# Shaping a minibinder against ribonuclease VapC

The binder covers a surface of ribonuclease VapC, from an unclassified Curtobacterium, made of two stretches of chain. One is the end of a helix and the loop after it, bearing histidines, acidic residues and a tryptophan. The other, near the C-terminus, is a proline-rich loop leading into a helix with a second tryptophan. The 77-residue binder lays its second and third helices across both.

Target sequence: MITLDANVMIARFDHHDASHERAVDVLDHHEWEEYLTSAVTLAEALVHPARISAVTKALRDLESLNILVVPVEDDDPVGIAALCARHQLQTPDAVVLHTAITTSDALVTFDTRLARAARAAGFPVIERAPGEPDWGPLIAA

Starting binder: GLSKKERIERFLKSISKFNLRQFQKYLKAKGSRVKLVEKDGEFYVDEDDFDEAMREFEKFKEVWKRWKKSKFGPYVQ

Every structure and outcome here comes from computer prediction, with no laboratory measurement. In each round, a script makes one or two substitutions in the running best, and the variant is compared with that design.

## Around the target's tryptophans and nearby loop

Round 1 changes binder Phe60 to Leu and Arg66 to Phe. Phe60 lies against target Trp32 and Trp135, while Arg66 only grazes target Leu138 and Ala141. How does this pair on the third helix fare?

Result: The pair is predicted to be damaging, and the variant has no reliable docked position. Leucine may fill the space between the tryptophans less well than a ring, but either substitution could be responsible.

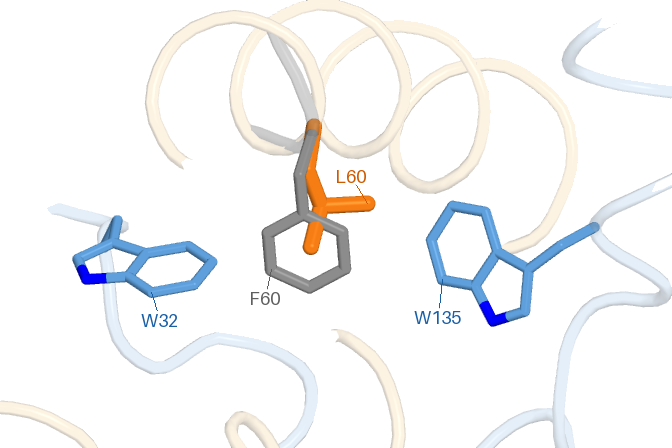
Phe60 to Leu, overlaid on the earlier design's pose near Trp32 and Trp135, with the old side chain gray, the new one orange and target residues blue. Throughout, dashed lines are the polar contacts of just the one model drawn; a bond that most other predictions lack is treated as absent in the text.

Round 2 changes Phe57 to Trp on the same helix, where the phenylalanine rests on target Trp32. What does a larger ring do?

Result: It is predicted to be tolerated, with no real gain. The tryptophan touches the same partner, so its extra surface probably adds little. The starting design remains the running best.

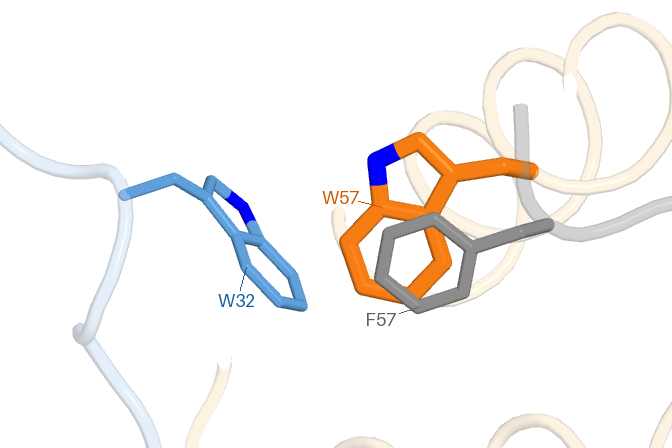
Phe57 to Trp beside target Trp32.

Round 3 changes Tyr75 to Phe in the binder's tail, where the tyrosine has no lasting target contact. Does its hydroxyl matter?

Result: The prediction is essentially unchanged, so the substitution is tolerated but not kept. Phe75 reaches target Pro124, apparently too peripheral a contact to help.

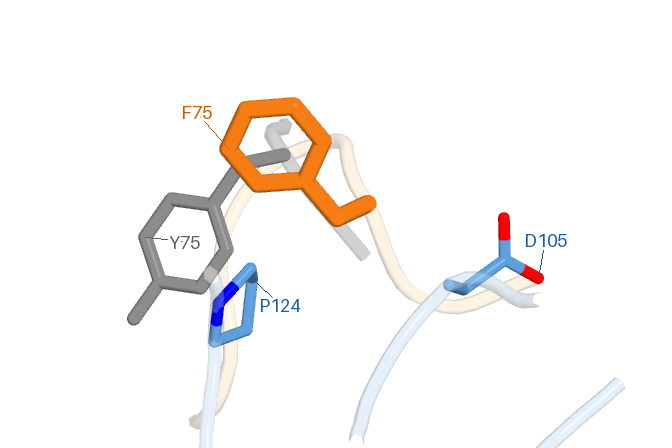
Tyr75 to Phe with target Asp105 and Pro124.

Round 4 changes Phe60 to Tyr, adding a hydroxyl to the ring that touches target Trp32 and Trp135. How does the site respond?

Result: Tyrosine is predicted to be tolerated, without improving on the running best. It holds Trp135 but loses Trp32, suggesting that an aromatic residue here need not touch both.

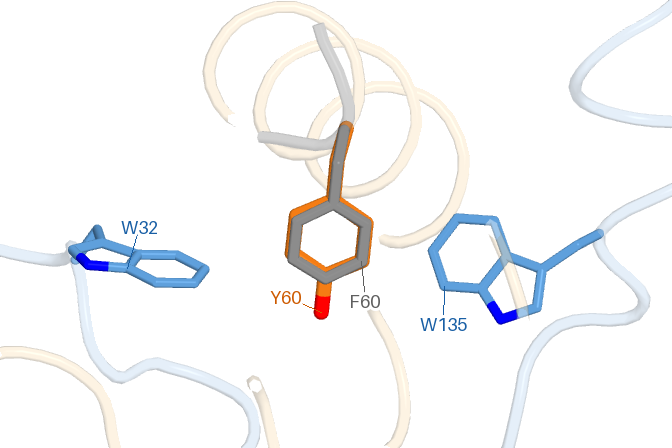
Phe60 to Tyr with target Trp32 and Trp135.

Round 5 combines Tyr26 to His with Phe60 to Leu. Tyr26, on the binder's second helix, covers target Trp135 and Ile139, and Phe60 meets both target tryptophans. What happens when both side chains shrink?

Result: The combination is predicted to be damaging, with no trustworthy binding pose. Both substitutions plausibly reduce the hydrophobic cover over Trp135. Leu60 now features in two setbacks, which is suggestive, though it is never tested alone.

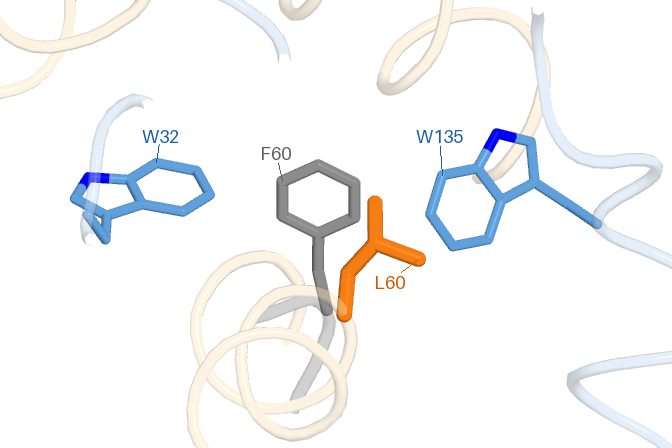
Phe60 to Leu, overlaid on the earlier design's pose, with target Trp32 and Trp135.

Round 6 pairs Ala29 to Glu with Phe57 to Tyr. Binder Ala29 sits against target Trp135, and Phe57 against target Trp32. What comes of making both more polar?

Result: Together they are predicted to be damaging, and the placement of the binder becomes uncertain. Since position 57 accepts tryptophan, the likelier cause is a charged glutamate crowding a small hydrophobic contact, but this round cannot separate the two.

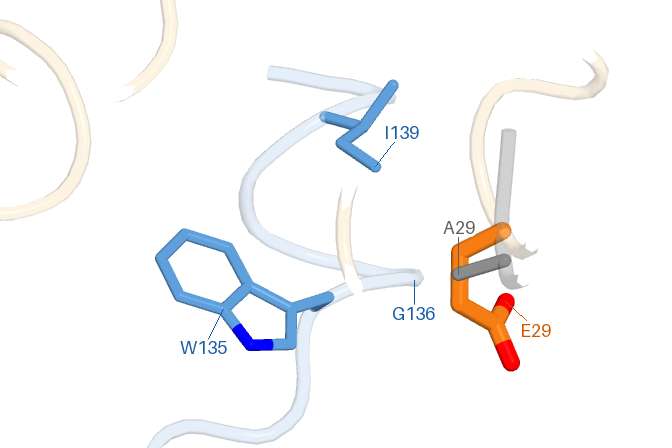
Ala29 to Glu with target Trp135, Gly136 and Ile139.

## Along the proline-rich loop

Round 7 changes Lys25 to Gly on the binder's second helix. The lysine forms a salt bridge with target Glu132. What follows from removing the side chain?

Result: This single substitution is predicted to be damaging and leaves no dependable pose. Glycine cannot pair with the glutamate and also tends to destabilize helices, so either effect may contribute.

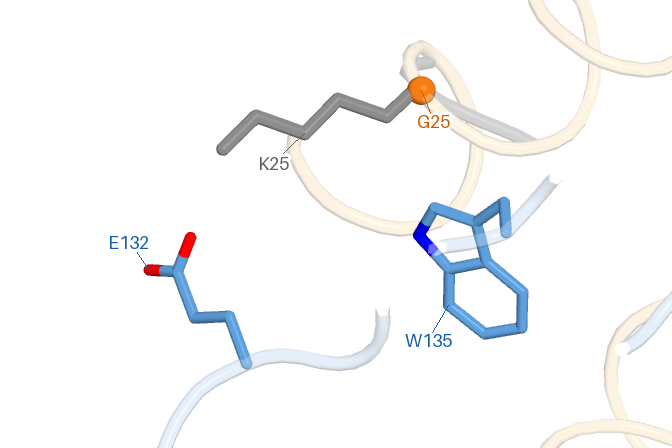
Lys25 to Gly with target Glu132 and Trp135.

Round 8 changes Lys71 to Glu, late in the third helix, where the lysine leans on target Pro130. What does reversing this charge do?

Result: The reversal is predicted to be tolerated, with no net change, and is not carried forward. Glu71 makes no lasting contact, and binder Phe72 loses touch with target His30. Both contacts appear dispensable.

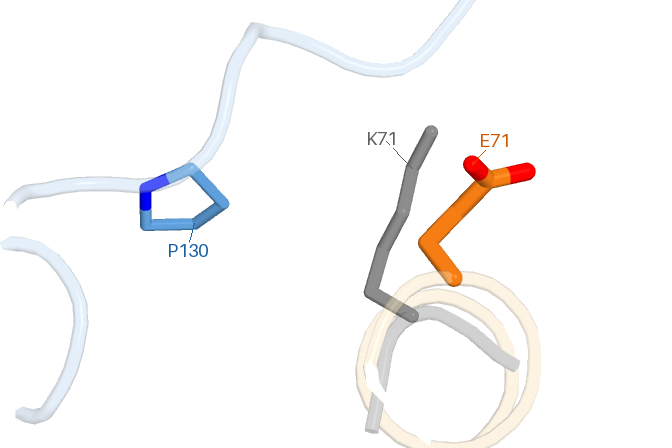
Lys71 to Glu near target Pro130.

Round 9 changes Tyr75 to Trp, at the tail position that lacks a regular partner. Does a broader ring make a difference?

Result: Tryptophan is predicted to be tolerated and no more, so Tyr75 stays. Like phenylalanine, it touches target Pro124, again suggesting that this contact is worth little.

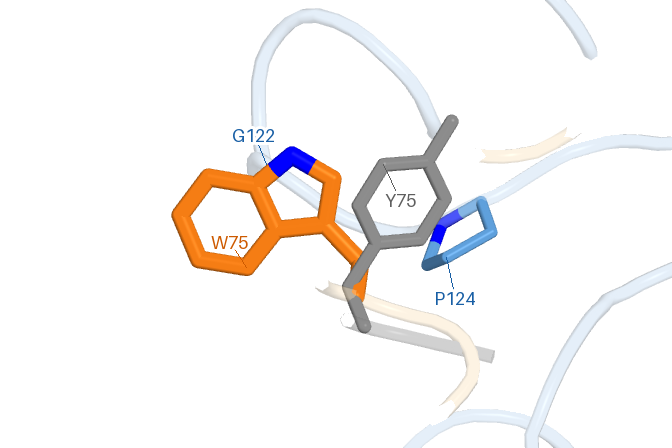
Tyr75 to Trp with target Gly122 and Pro124.

Round 10 changes Trp67 to Asn on the third helix. The tryptophan spreads over target Pro130, Gly131, Glu132, Pro133 and Leu138. How does a small polar residue compare?

Result: The substitution is predicted to be tolerated, ranking about level, although the binder shifts. Asn67 retains only Leu138. Binder Gln22 and Lys68 lose hydrogen bonds to target Glu132 and His29, and Phe60 leaves target Trp32. New contacts, from binder Phe72 to target Ala106 and from Tyr75 to target Pro130, may compensate. The starting design is still the running best.

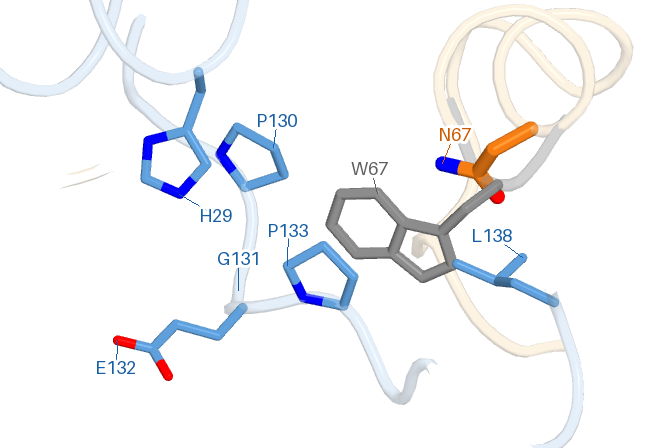
Trp67 to Asn with target His29, Pro130 through Pro133, and Leu138.

## The binder's third helix and tail

Round 11 combines Arg66 to Leu with Phe72 to Glu. Arg66 brushes target Leu138 and Ala141, while Phe72 lies against target His30, Ile126 and Pro130. How does this exchange of charged and hydrophobic residues fare?

Result: The pair is predicted to be advantageous and becomes the running best. Neither new residue holds a steady target contact in this model, so the contacts do not explain the gain, and neither substitution can take the credit alone.

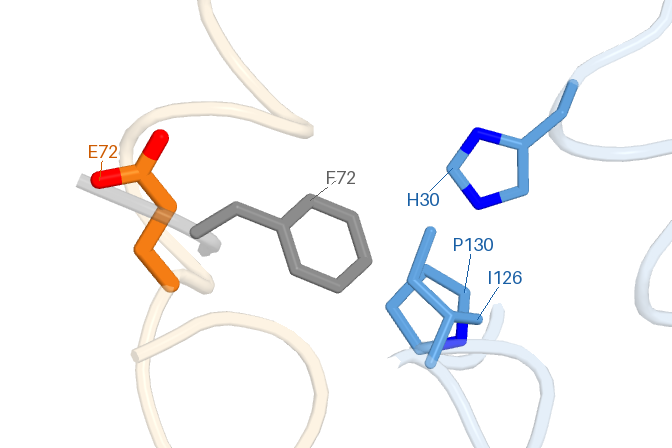
Phe72 to Glu with target His30, Ile126 and Pro130.

Round 12 changes Val63 to Leu. The valine touches target Trp135 and Leu138. What does one more carbon do here?

Result: Leucine is predicted to be advantageous and joins the running best. It keeps both partners and adds target Ile139, while binder Lys71 settles back on target Pro130. The longer side chain probably fills this hydrophobic patch better, and leucine also suits a helix better than valine.

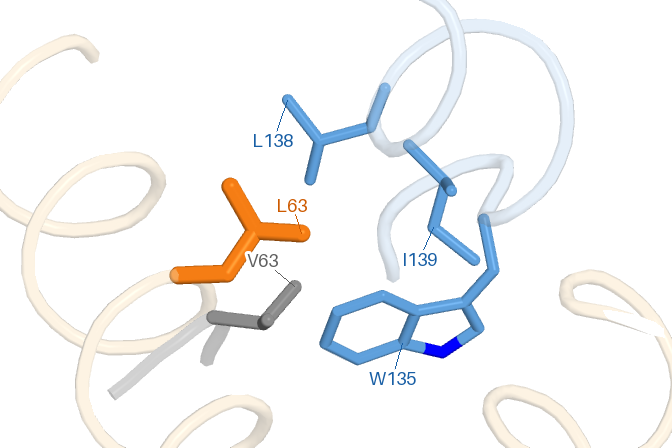
Val63 to Leu with target Trp135, Leu138 and Ile139.

Round 13 changes Lys68 to Leu. The lysine lies along target His29 and donates a hydrogen bond to its backbone. What happens when a nonpolar side chain takes over?

Result: This substitution is predicted to be strongly advantageous, and the variant becomes the running best. Leu68 nestles against target His29, His30 and Pro130. Binder Trp64 now hydrogen-bonds to the His29 backbone, and Trp67 also touches that histidine. The likely explanation is that leucine fits among the rings without burying a charge, while Trp64 replaces the lost bond.

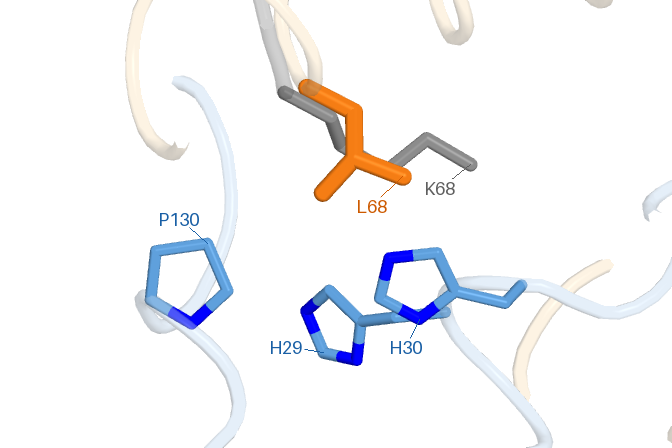
Lys68 to Leu with target His29, His30 and Pro130.

Round 14 changes Val76 to Leu in the tail, where the valine has no consistent target contact. Does the extra length matter?

Result: The prediction hardly moves, so leucine is tolerated but not adopted. It too finds no partner, which probably explains the indifference.

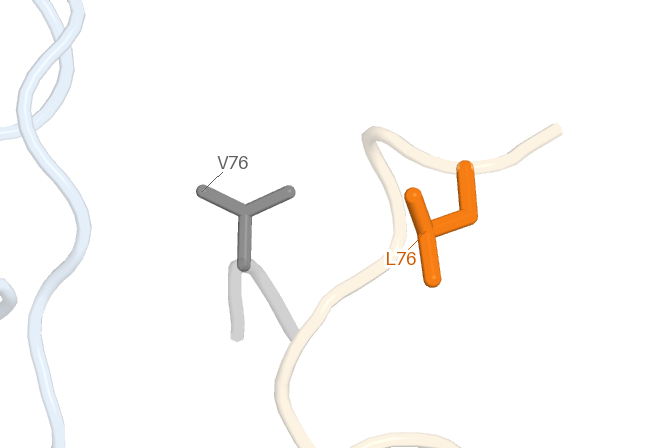
Val76 to Leu, with the old binder overlaid on the new pose and no target residue close enough to draw.

## The binder's second helix

Round 15 changes Tyr26 to Trp. The tyrosine rests on target Trp135 and Ile139. How does a larger ring fit?

Result: Tryptophan is predicted to be damaging, and Tyr26 stays. Trp26 keeps both partners, but binder Leu63 loses target Ile139. Two hydrogen bonds also disappear: binder Gln22 to target Trp135, and one that Glu72 has by now formed with target His30. The added bulk may disturb the surrounding fit.

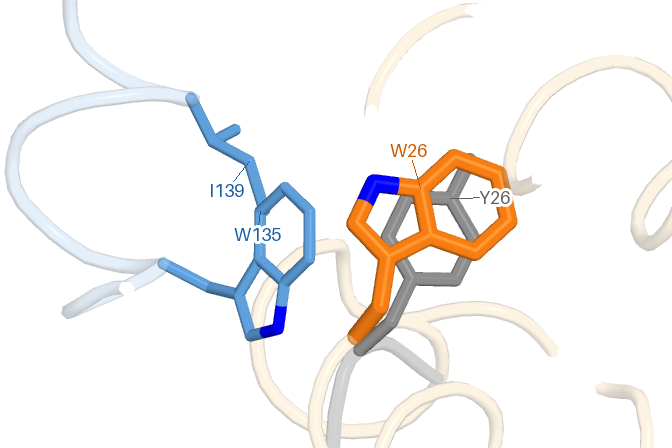
Tyr26 to Trp with target Trp135 and Ile139.

Round 16 changes Phe18 to Lys. The ring lies on target Asp28 and His29. What does a positive charge do beside this acidic helix?

Result: The substitution is predicted to be damaging and is dropped. Lys18 forms a salt bridge with target Asp25, but the ring's contacts vanish, as does the bond from binder Glu72 to target His30. An exposed ion pair probably cannot repay the lost packing.

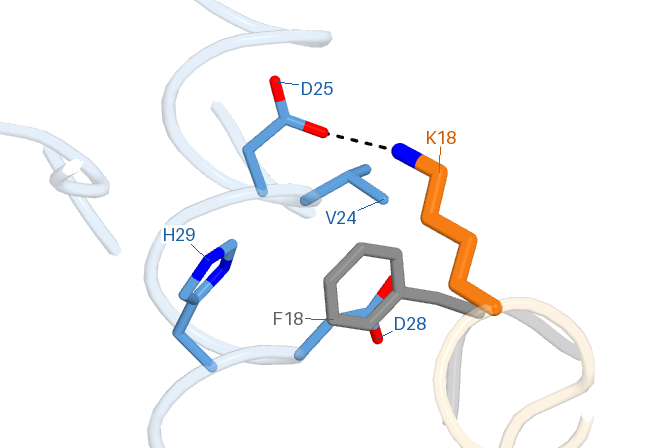
Phe18 to Lys with target Val24, Asp25, Asp28 and His29.

## What this surface asks of a binder

The best design comes from round 13 and carries Val63 to Leu, Arg66 to Leu, Lys68 to Leu and Phe72 to Glu. It is predicted to be far better than the start, with a confidently modelled interface.

Final binder: GLSKKERIERFLKSISKFNLRQFQKYLKAKGSRVKLVEKDGEFYVDEDDFDEAMREFEKFKELWKLWLKSKEGPYVQ

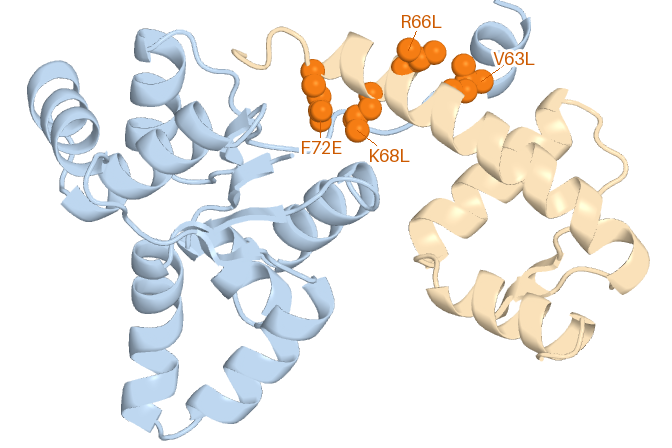
The final complex, with the target pale blue, the binder pale orange and side chains that differ from the start as orange spheres.

The predictions favor a hydrophobic center with well-matched side chains. The clearest gains come from leucine at binder position 68, against target His29, His30 and Pro130, and at 63, against target Trp135, Leu138 and Ile139. Around the target's tryptophans, the favored design keeps aromatic residues at 26, 57, 60 and 64 and a small alanine at 29. It also keeps Phe18 over target Asp28 and His29.

Polar partners border this center. Binder Lys25 pairs with target Glu132, and Gln22 hydrogen-bonds to target Glu132 and Trp135. Binder Ser16 and Asn19 bond to target Glu31, though of these four positions only 25 is tested. Leu66 and Glu72 are favored as a pair, while positions 71, 75 and 76 seem permissive, and even Trp67 can give way to asparagine if the pose shifts.

The predictions argue against glycine at 25, tryptophan at 26 and lysine at 18. With less certainty, because they appear only in pairs, they also discourage leucine at 60, histidine at 26 and glutamate at 29.